The target is a response regulatory domain-containing protein from Pseudomonadota, possibly a single domain of it. Its site combines helices and loops, with hydrophobic patches bordered by polar and charged side chains. The binder is an antibody Fv.

Target sequence: MKDLEKVLHVEDDESIRAVAKVAIEQVGKLTLLSCASGQVALDEVVEYAPDLILLDVMMPEMDGPQTLIELKKMMDLSQIPVLFMTAKIQPEEKQRYLDLGAFSVIDKPFNPMTLSAELQRCWDLFHQACSD

Starting design: VH: QVQLVESGGGLVQPGGSLRLSCAASGFTLNAFVMSWVRQAPGKGLEWVSAIYPLEDITYYADSVKGRFTISRDNSKNTLYLQMNSLRAEDTAVYYCARGLPPSGSPHAMDVWGQGTLVTVSS VL: QSALTQPASVSGSPGQSITISCTGTSSDVGGDDSVSWYQQHPGKAPKLMIYGDSKRPSGVSNRFSGSKSGNTASLTISGLQAGDEADYYCSSYDSSISRVVFGTGTKVEIK

This is the structural model for those sequences.
Amino acid sequence: MKDLEKVLHVEDDESIRAVAKVAIEQVGKLTLLSCASGQVALDEVVEYAPDLILLDVMMPEMDGPQTLIELKKMMDLSQIPVLFMTAKIQPEEKQRYLDLGAFSVIDKPFNPMTLSAELQRCWDLFHQACSD
Amino acid sequence: QVQLVESGGGLVQPGGSLRLSCAASGFTLNAFVMSWVRQAPGKGLEWVSAIYPLEDITYYADSVKGRFTISRDNSKNTLYLQMNSLRAEDTAVYYCARGLPPSGSPHAMDVWGQGTLVTVSS
Amino acid sequence: QSALTQPASVSGSPGQSITISCTGTSSDVGGDDSVSWYQQHPGKAPKLMIYGDSKRPSGVSNRFSGSKSGNTASLTISGLQAGDEADYYCSSYDSSISRVVFGTGTKVEIK
């Protein structure tokens, strides 16, 4: 059974990346790779080999949904939960992200003190779902 | 081992109510899309309702919307279907079913219970 | 919501191959990885045979194969055996209404 260690975070806003870095590395004691764009994430993901991927939905050029589509073409995500991060949205839009293959959707703004615990909970639950 | 067991079916008059339960063992309900599917005697399968993992996102077939409510209790690892304003055409065996993990086909149902019979008759 | 169209019955002899069709629309069967197939013996719960158009769950014989072209999916059963006599249903997720749709069902008879 694999432990959650390595997070890939894709977010174009520098301030949000900085807050997430504190939340994931310092509070969560996890390893983080921060990518400023979907394309950077695609370039880095295979070598980095993340345990969990966090994708902002709204990004210029290549948004979160498009990034997930490209990730699915490049690699097997059966063991890697993908979570979207986005402003609060209607249930119908959240459902569409889940249908695309995201395991969960995290509302922005997020609490830096609880984000890592939420990631750990998603990881634990996803692992139970895949243990079959 | 992974198992789903439905209960709560029975005979009820039109306009009545029943609550079906589906107890899950061997896995955590809240990690999967969970569905209710029904089958009238001698007829085909009809999807009724589903609930998403982690989120309280629910959706329903048009034939039951406004009358049926799907829910789950994570502490009891149990799925529910509250059926109100029952009609004769709701007579069926009701199955609960587990979808595949989200990275696969989450609406494909790989684990089914044995079903519980609901009969709506005067 | 309209059911997916299947033939009412298909028959074959032991050892033969048969194919069951399932026709829908671009928003359900026509979607990527959208089609599942279920086998149901009398008095029993359905069993998943194919998902994601063509993938087999663990424990399902490779005599069962799924394929799709346009808005029509097919389940092929090769090497027919007595235990294959059952009802078969396709299903698809219809992205336009965010709902699961089942087919009308096909009875497979072994002569």

All structures and binding outcomes here are computed predictions, and none comes from an assay. Numbering runs sequentially along each chain. Binder residues are labelled heavy or light, and unlabelled residues belong to the target.

At the start, heavy CDR-H1 rests on Leu125 and Ala129, while CDR-H2 reaches Lys94, Gln95, Leu98 and Phe103. Heavy Tyr52, heavy His107 and light Tyr93 hydrogen-bond to Asp99. Each mutant is built on the incumbent, the best design so far, and compared with it.

The first mutant, heavy p.Asn30Ser with heavy p.Pro101Asp, is predicted to bind far worse. The original residues, in CDR-H1 and CDR-H3, only graze Leu125 and Ala129 respectively. The mutant cannot be placed reliably, though losing proline's restraint on the loop may matter.

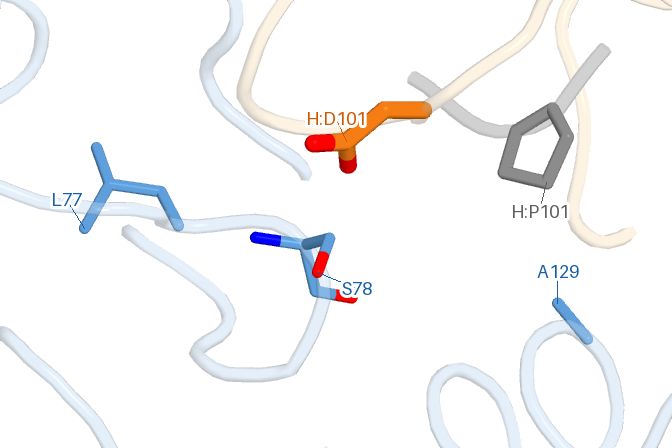
Heavy p.Pro101Asp near Leu77, Ser78 and Ala129, with the old side chain gray, the new one orange and target residues blue. The close-ups each come from a single predicted structure, whose polar contacts are dashed; a bond that most other predictions lack is treated as absent in the text.

Heavy p.Phe32Tyr with heavy p.His107Tyr ranks lower. The phenylalanine packs against Ala129, and the histidine hydrogen-bonds to Asp99. Both replacements need more room, but without a dependable pose, crowding is only a guess.

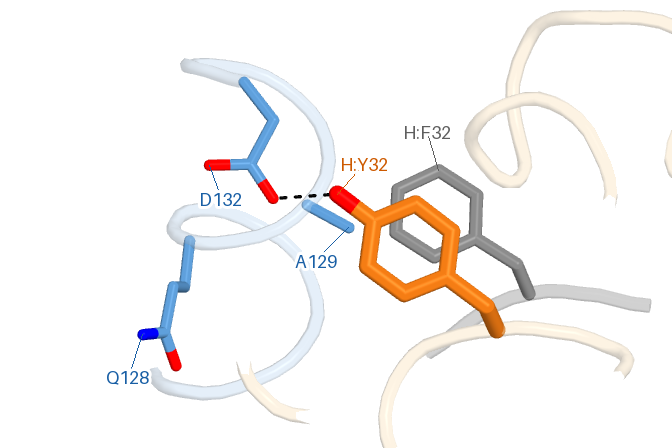
Heavy p.Phe32Tyr beside Gln128, Ala129 and Asp132.

The calculation strongly disfavors heavy p.Ala31His with heavy p.Pro102Tyr. The alanine lies against Leu125 and Ala129, and the proline against Phe103. No trustworthy pose emerges; aromatic rings may be too large for these close contacts.

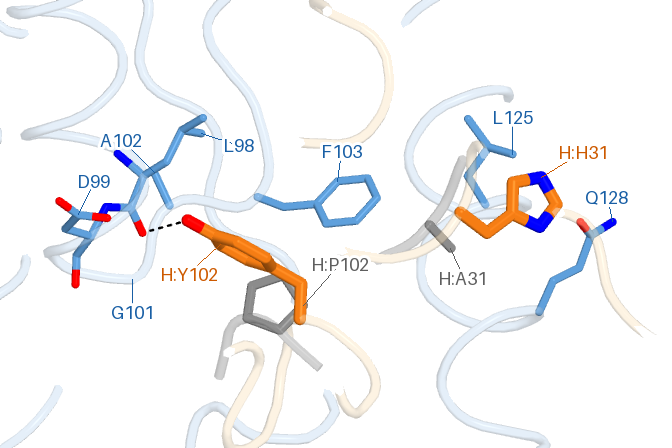
Heavy p.Pro102Tyr and p.Ala31His around Leu98, Phe103 and Leu125.

Heavy p.Tyr52Leu with light p.Ser98Thr is expected to hurt. The CDR-H2 tyrosine packs against Gln95 and Leu98 and hydrogen-bonds to Asp99, while the CDR-L3 serine just brushes Gln95. The new pose is uncertain, but leucine has no hydroxyl to offer Asp99.

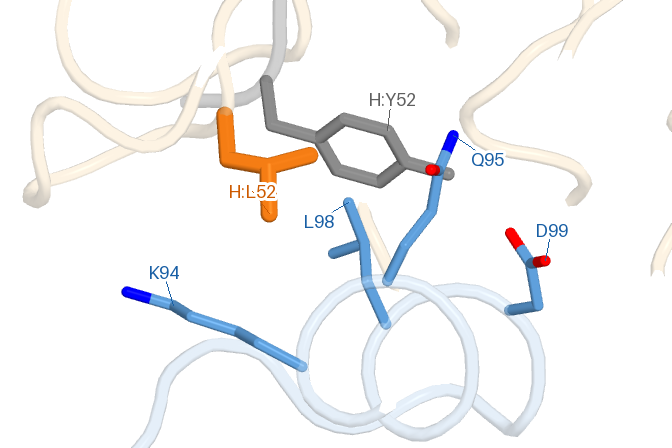
Heavy p.Tyr52Leu facing Gln95, Leu98 and Asp99.

Heavy p.Asn30Asp with heavy p.Ser103Tyr is predicted to destabilize the complex. The asparagine skims Leu125, and the CDR-H3 serine skims Leu77 and Ser78. These faint contacts do not explain the result, and the mutant's placement is unresolved.

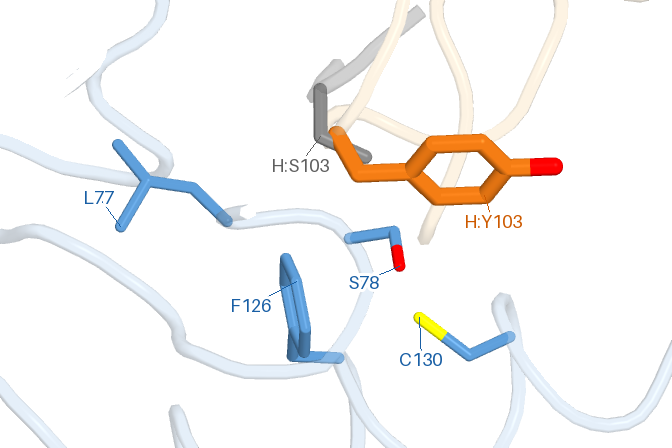
Heavy p.Ser103Tyr near Leu77, Ser78, Phe126 and Cys130.

The pairing of heavy p.Thr28Tyr and heavy p.Pro102Leu ranks lower. It removes a threonine that packs against Leu125 and hydrogen-bonds to Gln128, along with the proline on Phe103. No reliable model shows whether the larger side chains replace these contacts.

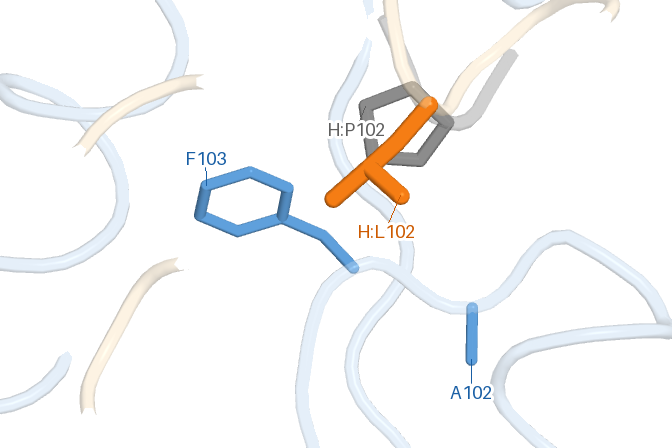
Heavy p.Pro102Leu beside Ala102 and Phe103.

Heavy p.Leu100Asn with heavy p.Pro102Arg, both in CDR-H3, is predicted to bind better. The leucine has no stable contact, and the asparagine merely grazes Cys130. The arginine trades proline's contact with Phe103 for hydrogen bonds to Gln79 and the Ser78 backbone, and packs against Phe126 and Ala129. As the pose shifts, heavy Pro101 takes over Phe103 and heavy Tyr52 packs against Asp99. Arginine's long stem and hydrogen-bonding tip plausibly suit this mixed surface, although neither edit is tested alone. This mutant becomes the incumbent.

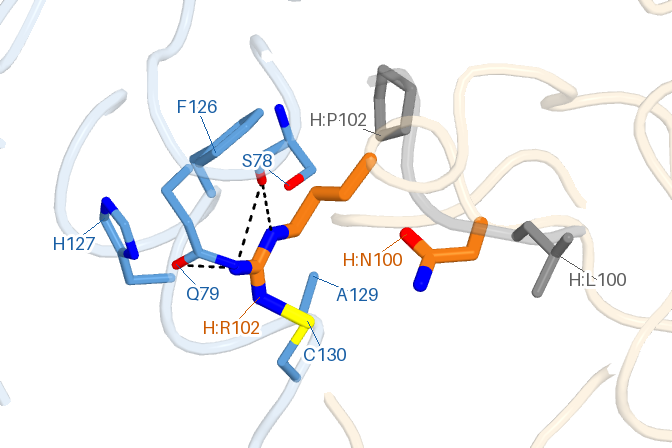
Heavy p.Pro102Arg and p.Leu100Asn among Ser78, Gln79, Phe126 and Cys130, with the earlier binder overlaid on the mutant's pose.

Heavy p.Leu54Ile with heavy p.Ser103Leu is predicted to bind far better. In CDR-H2, the leucine lies on Phe103 and Leu125, whereas the isoleucine settles against Pro91, Lys94, Gln95 and Leu98. Heavy position 103 has no lasting contact before or after. In the shifted pose, heavy Pro53 and heavy Pro106 reach Leu98 as heavy Tyr52 leaves it, and heavy Ile57 reaches Pro91. Heavy Glu55 loses its Lys94 salt bridge and Ser104 hydrogen bond. Packing along the helix seems to outweigh those losses, though the edits' shares cannot be separated. Both carry forward into the new incumbent.

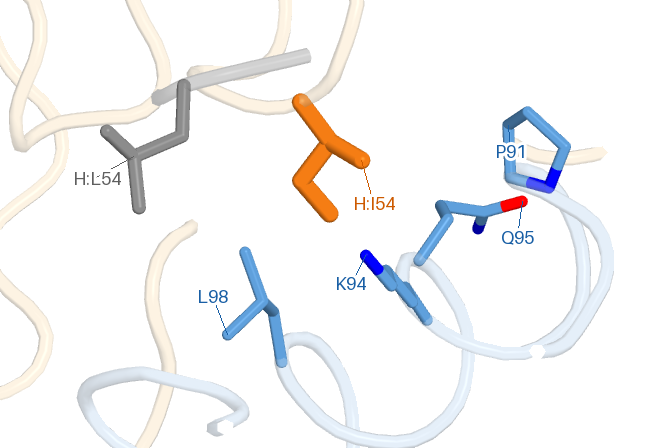
Heavy p.Leu54Ile with Pro91, Lys94, Gln95 and Leu98, the earlier binder overlaid on the mutant's pose.

Heavy p.Ile54Trp with heavy p.Arg102Phe ranks far lower. The isoleucine fits against the helix, and the arginine now hydrogen-bonds to Gln79, His127 and the backbones of Ser78 and Phe126. No credible pose is found. Phenylalanine cannot make those bonds, and tryptophan may be too bulky.

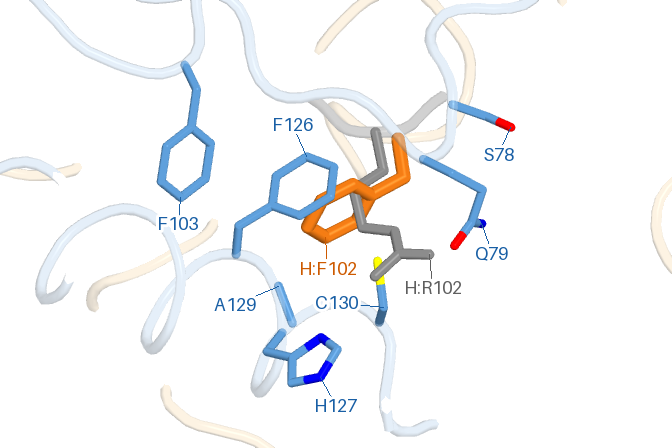
Heavy p.Arg102Phe near Ser78, Gln79, Phe126 and His127.

Heavy p.Asn100Asp with heavy p.Pro101Asn is strongly disfavored. The aspartate loses a faint contact with Ala129, and the new asparagine only skims Phe103 and its neighbors, where proline packed. The pose moves, taking heavy Ile54 from Pro91 and Lys94 to Phe103 and Leu125. The proline may help hold the incumbent's arrangement.

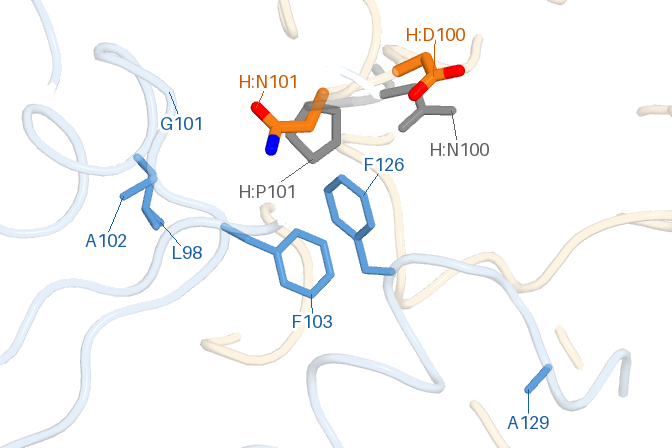
Heavy p.Pro101Asn and p.Asn100Asp near Leu98, Phe103 and Ala129.

Heavy p.Pro53Leu with heavy p.Gly104Leu is expected to hurt greatly. The proline packs against Leu98, and the glycine lightly touches Lys72 and Gly101. The mutant's position is indeterminate. Both original residues have unusual backbone preferences, so their loops may change shape.

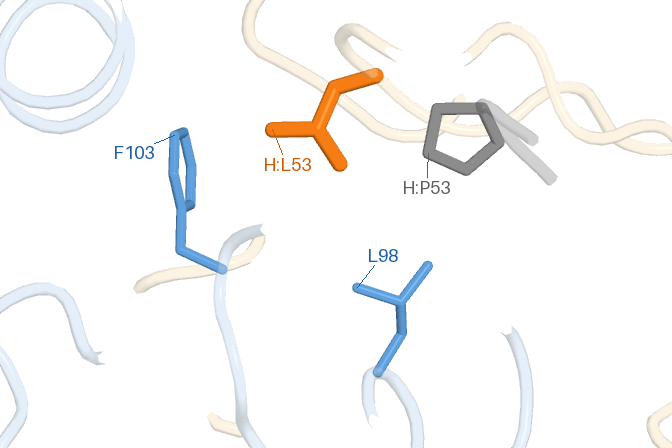
Heavy p.Pro53Leu beside Leu98 and Phe103.

Much weaker binding is predicted for light p.Asp28Asn with light p.Tyr93Leu. The CDR-L1 position has no steady contact either way. In CDR-L3, leucine still packs against Asp99 but lacks tyrosine's hydrogen bonds to Gln95 and Asp99, a likely cost. Heavy Ile54 again leaves Pro91 and Lys94.

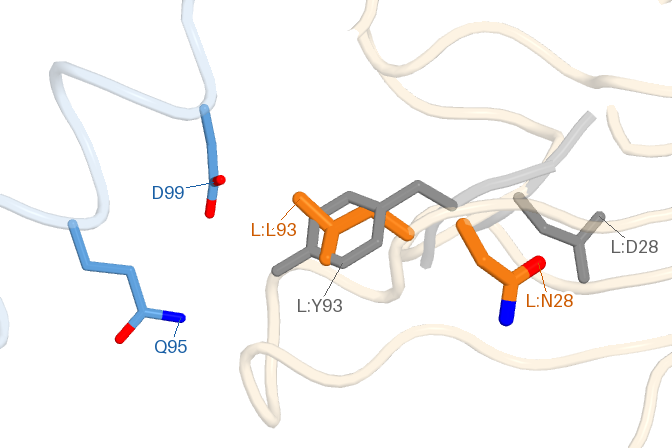
Light p.Tyr93Leu and p.Asp28Asn, shown with Gln95 and Asp99.

Heavy p.Gly104Leu with heavy p.Ser105Phe ranks far below the incumbent. The leucine packs against Leu77, while the phenylalanine, like the serine, finds no steady partner. The binder shifts, and heavy Pro53 and heavy Ile54 give up contacts on the helix, apparently a poor exchange.

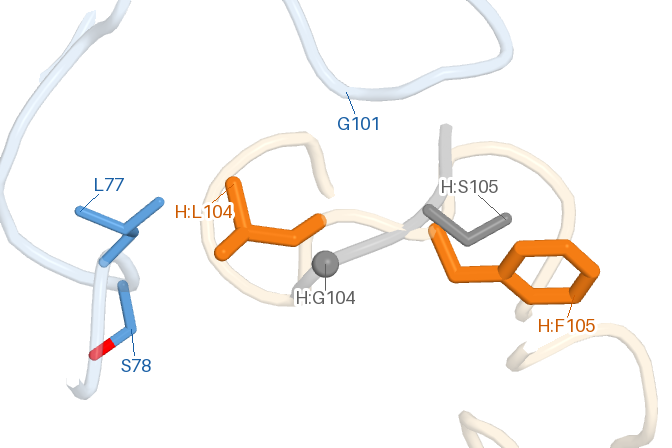
Heavy p.Gly104Leu and p.Ser105Phe near Leu77, Ser78 and Gly101.

The calculation disfavors light p.Tyr93Leu with light p.Val100Pro. Neither valine nor proline holds a target contact. The leucine again keeps the packing on Asp99 without the hydrogen bonds, and heavy Ile54 slides toward Phe103 as the pose changes. Seeing this with a different partner edit strengthens the case for tyrosine.

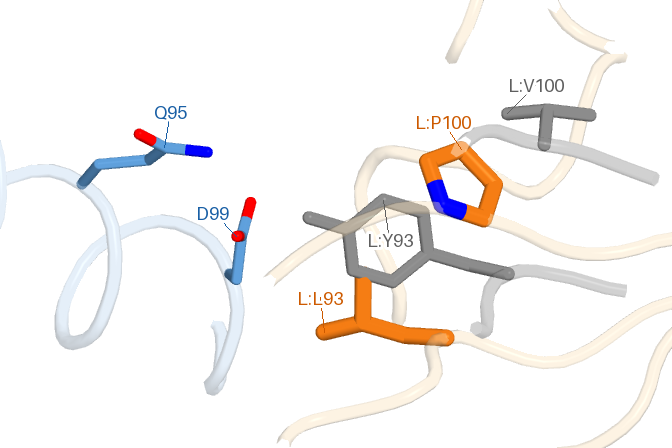
Light p.Tyr93Leu and p.Val100Pro, shown with Gln95 and Asp99.

Heavy p.Ser105Phe with light p.Gly31Ile is predicted to bind worse. Unlike the serine, the phenylalanine packs against Lys72, while the CDR-L1 position stays out of steady contact. Heavy Pro106 loses Leu98, which may matter more than the peripheral gain.

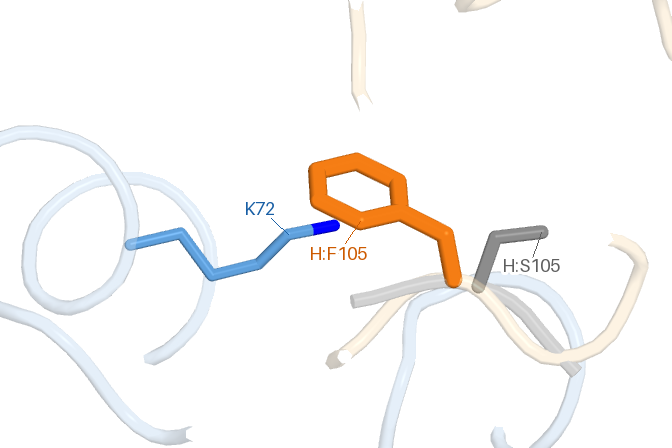
Heavy p.Ser105Phe beside Lys72.

Heavy p.Pro53Val with heavy p.Pro106Lys is predicted to destabilize the complex. Valine drops its proline's contact with Leu98. Lysine replaces a proline lying on Leu98 and Asp99, retains Leu98, and hydrogen-bonds to the backbones of Leu98 and Ala102. In the altered pose, however, heavy Tyr52 loses Gln95 and its bond to Asp99, which the new bonds seemingly cannot offset.

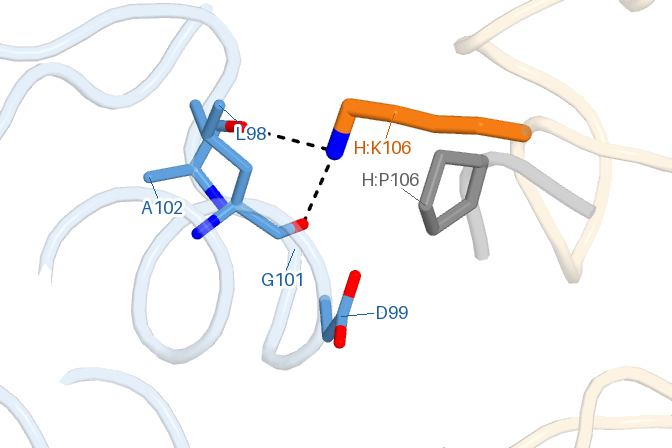
Heavy p.Pro106Lys among Leu98, Asp99, Gly101 and Ala102.

Heavy p.Asn100Arg with light p.Tyr93Arg ranks far lower. The heavy arginine exchanges a faint Ala129 contact for a salt bridge to Asp132. The light arginine forms one with Asp99, but tyrosine's bond to Gln95 disappears. The pose shifts, pulling heavy Thr28 off Leu125 and heavy Pro53 off Leu98. Charge pairing does not appear to compensate for the disturbed fit.

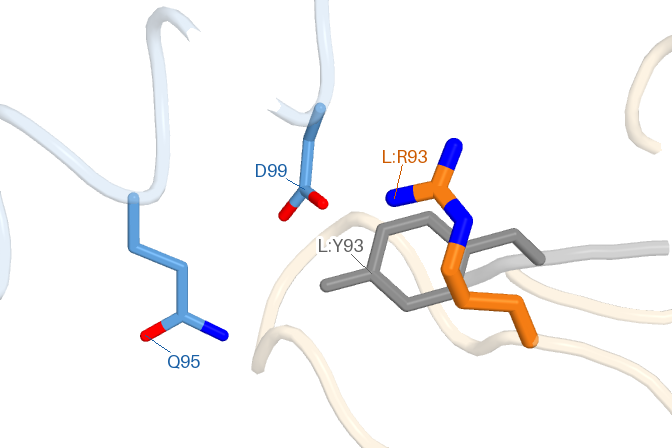
Light p.Tyr93Arg facing Gln95 and Asp99.

The best design overall carries heavy p.Leu54Ile, p.Leu100Asn, p.Pro102Arg and p.Ser103Leu. It is predicted to bind far better than the start, with moderate confidence in its modelled interface.

Final design: VH: QVQLVESGGGLVQPGGSLRLSCAASGFTLNAFVMSWVRQAPGKGLEWVSAIYPIEDITYYADSVKGRFTISRDNSKNTLYLQMNSLRAEDTAVYYCARGNPRLGSPHAMDVWGQGTLVTVSS VL: QSALTQPASVSGSPGQSITISCTGTSSDVGGDDSVSWYQQHPGKAPKLMIYGDSKRPSGVSNRFSGSKSGNTASLTISGLQAGDEADYYCSSYDSSISRVVFGTGTKVEIK

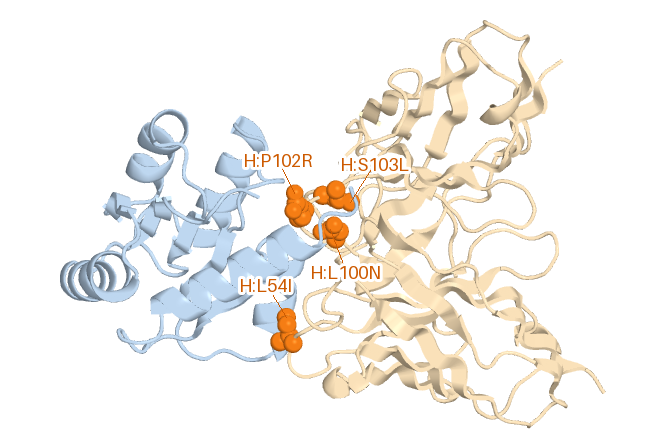
The whole final complex, with the target pale blue, the binder pale orange and side chains that differ from the start as orange spheres.

For this target, the predictions favor compact hydrophobic side chains along the helix from Pro91 to Leu98, supplied by heavy Pro53, heavy Ile54, heavy Ile57 and heavy Pro106. Gln95 and Asp99 suit aromatic hydrogen-bond donors, namely heavy Tyr52, heavy Tyr59, heavy His107 and light Tyr93. The region around Ser78, Gln79, Phe126 and His127 suits a long donor such as heavy Arg102, with heavy Pro101 covering Phe103. Heavy Thr28, heavy Phe32 and heavy Arg98 hold the edge at Leu125, Gln128 and Ala129.

The predictions argue against removing the tyrosine hydroxyls at Asp99, replacing the incumbent's contacting prolines, adding bulk at heavy positions 104 and 105, or gaining salt bridges at the expense of helix packing. Because every mutant pairs two edits, these preferences for individual residues remain inferences.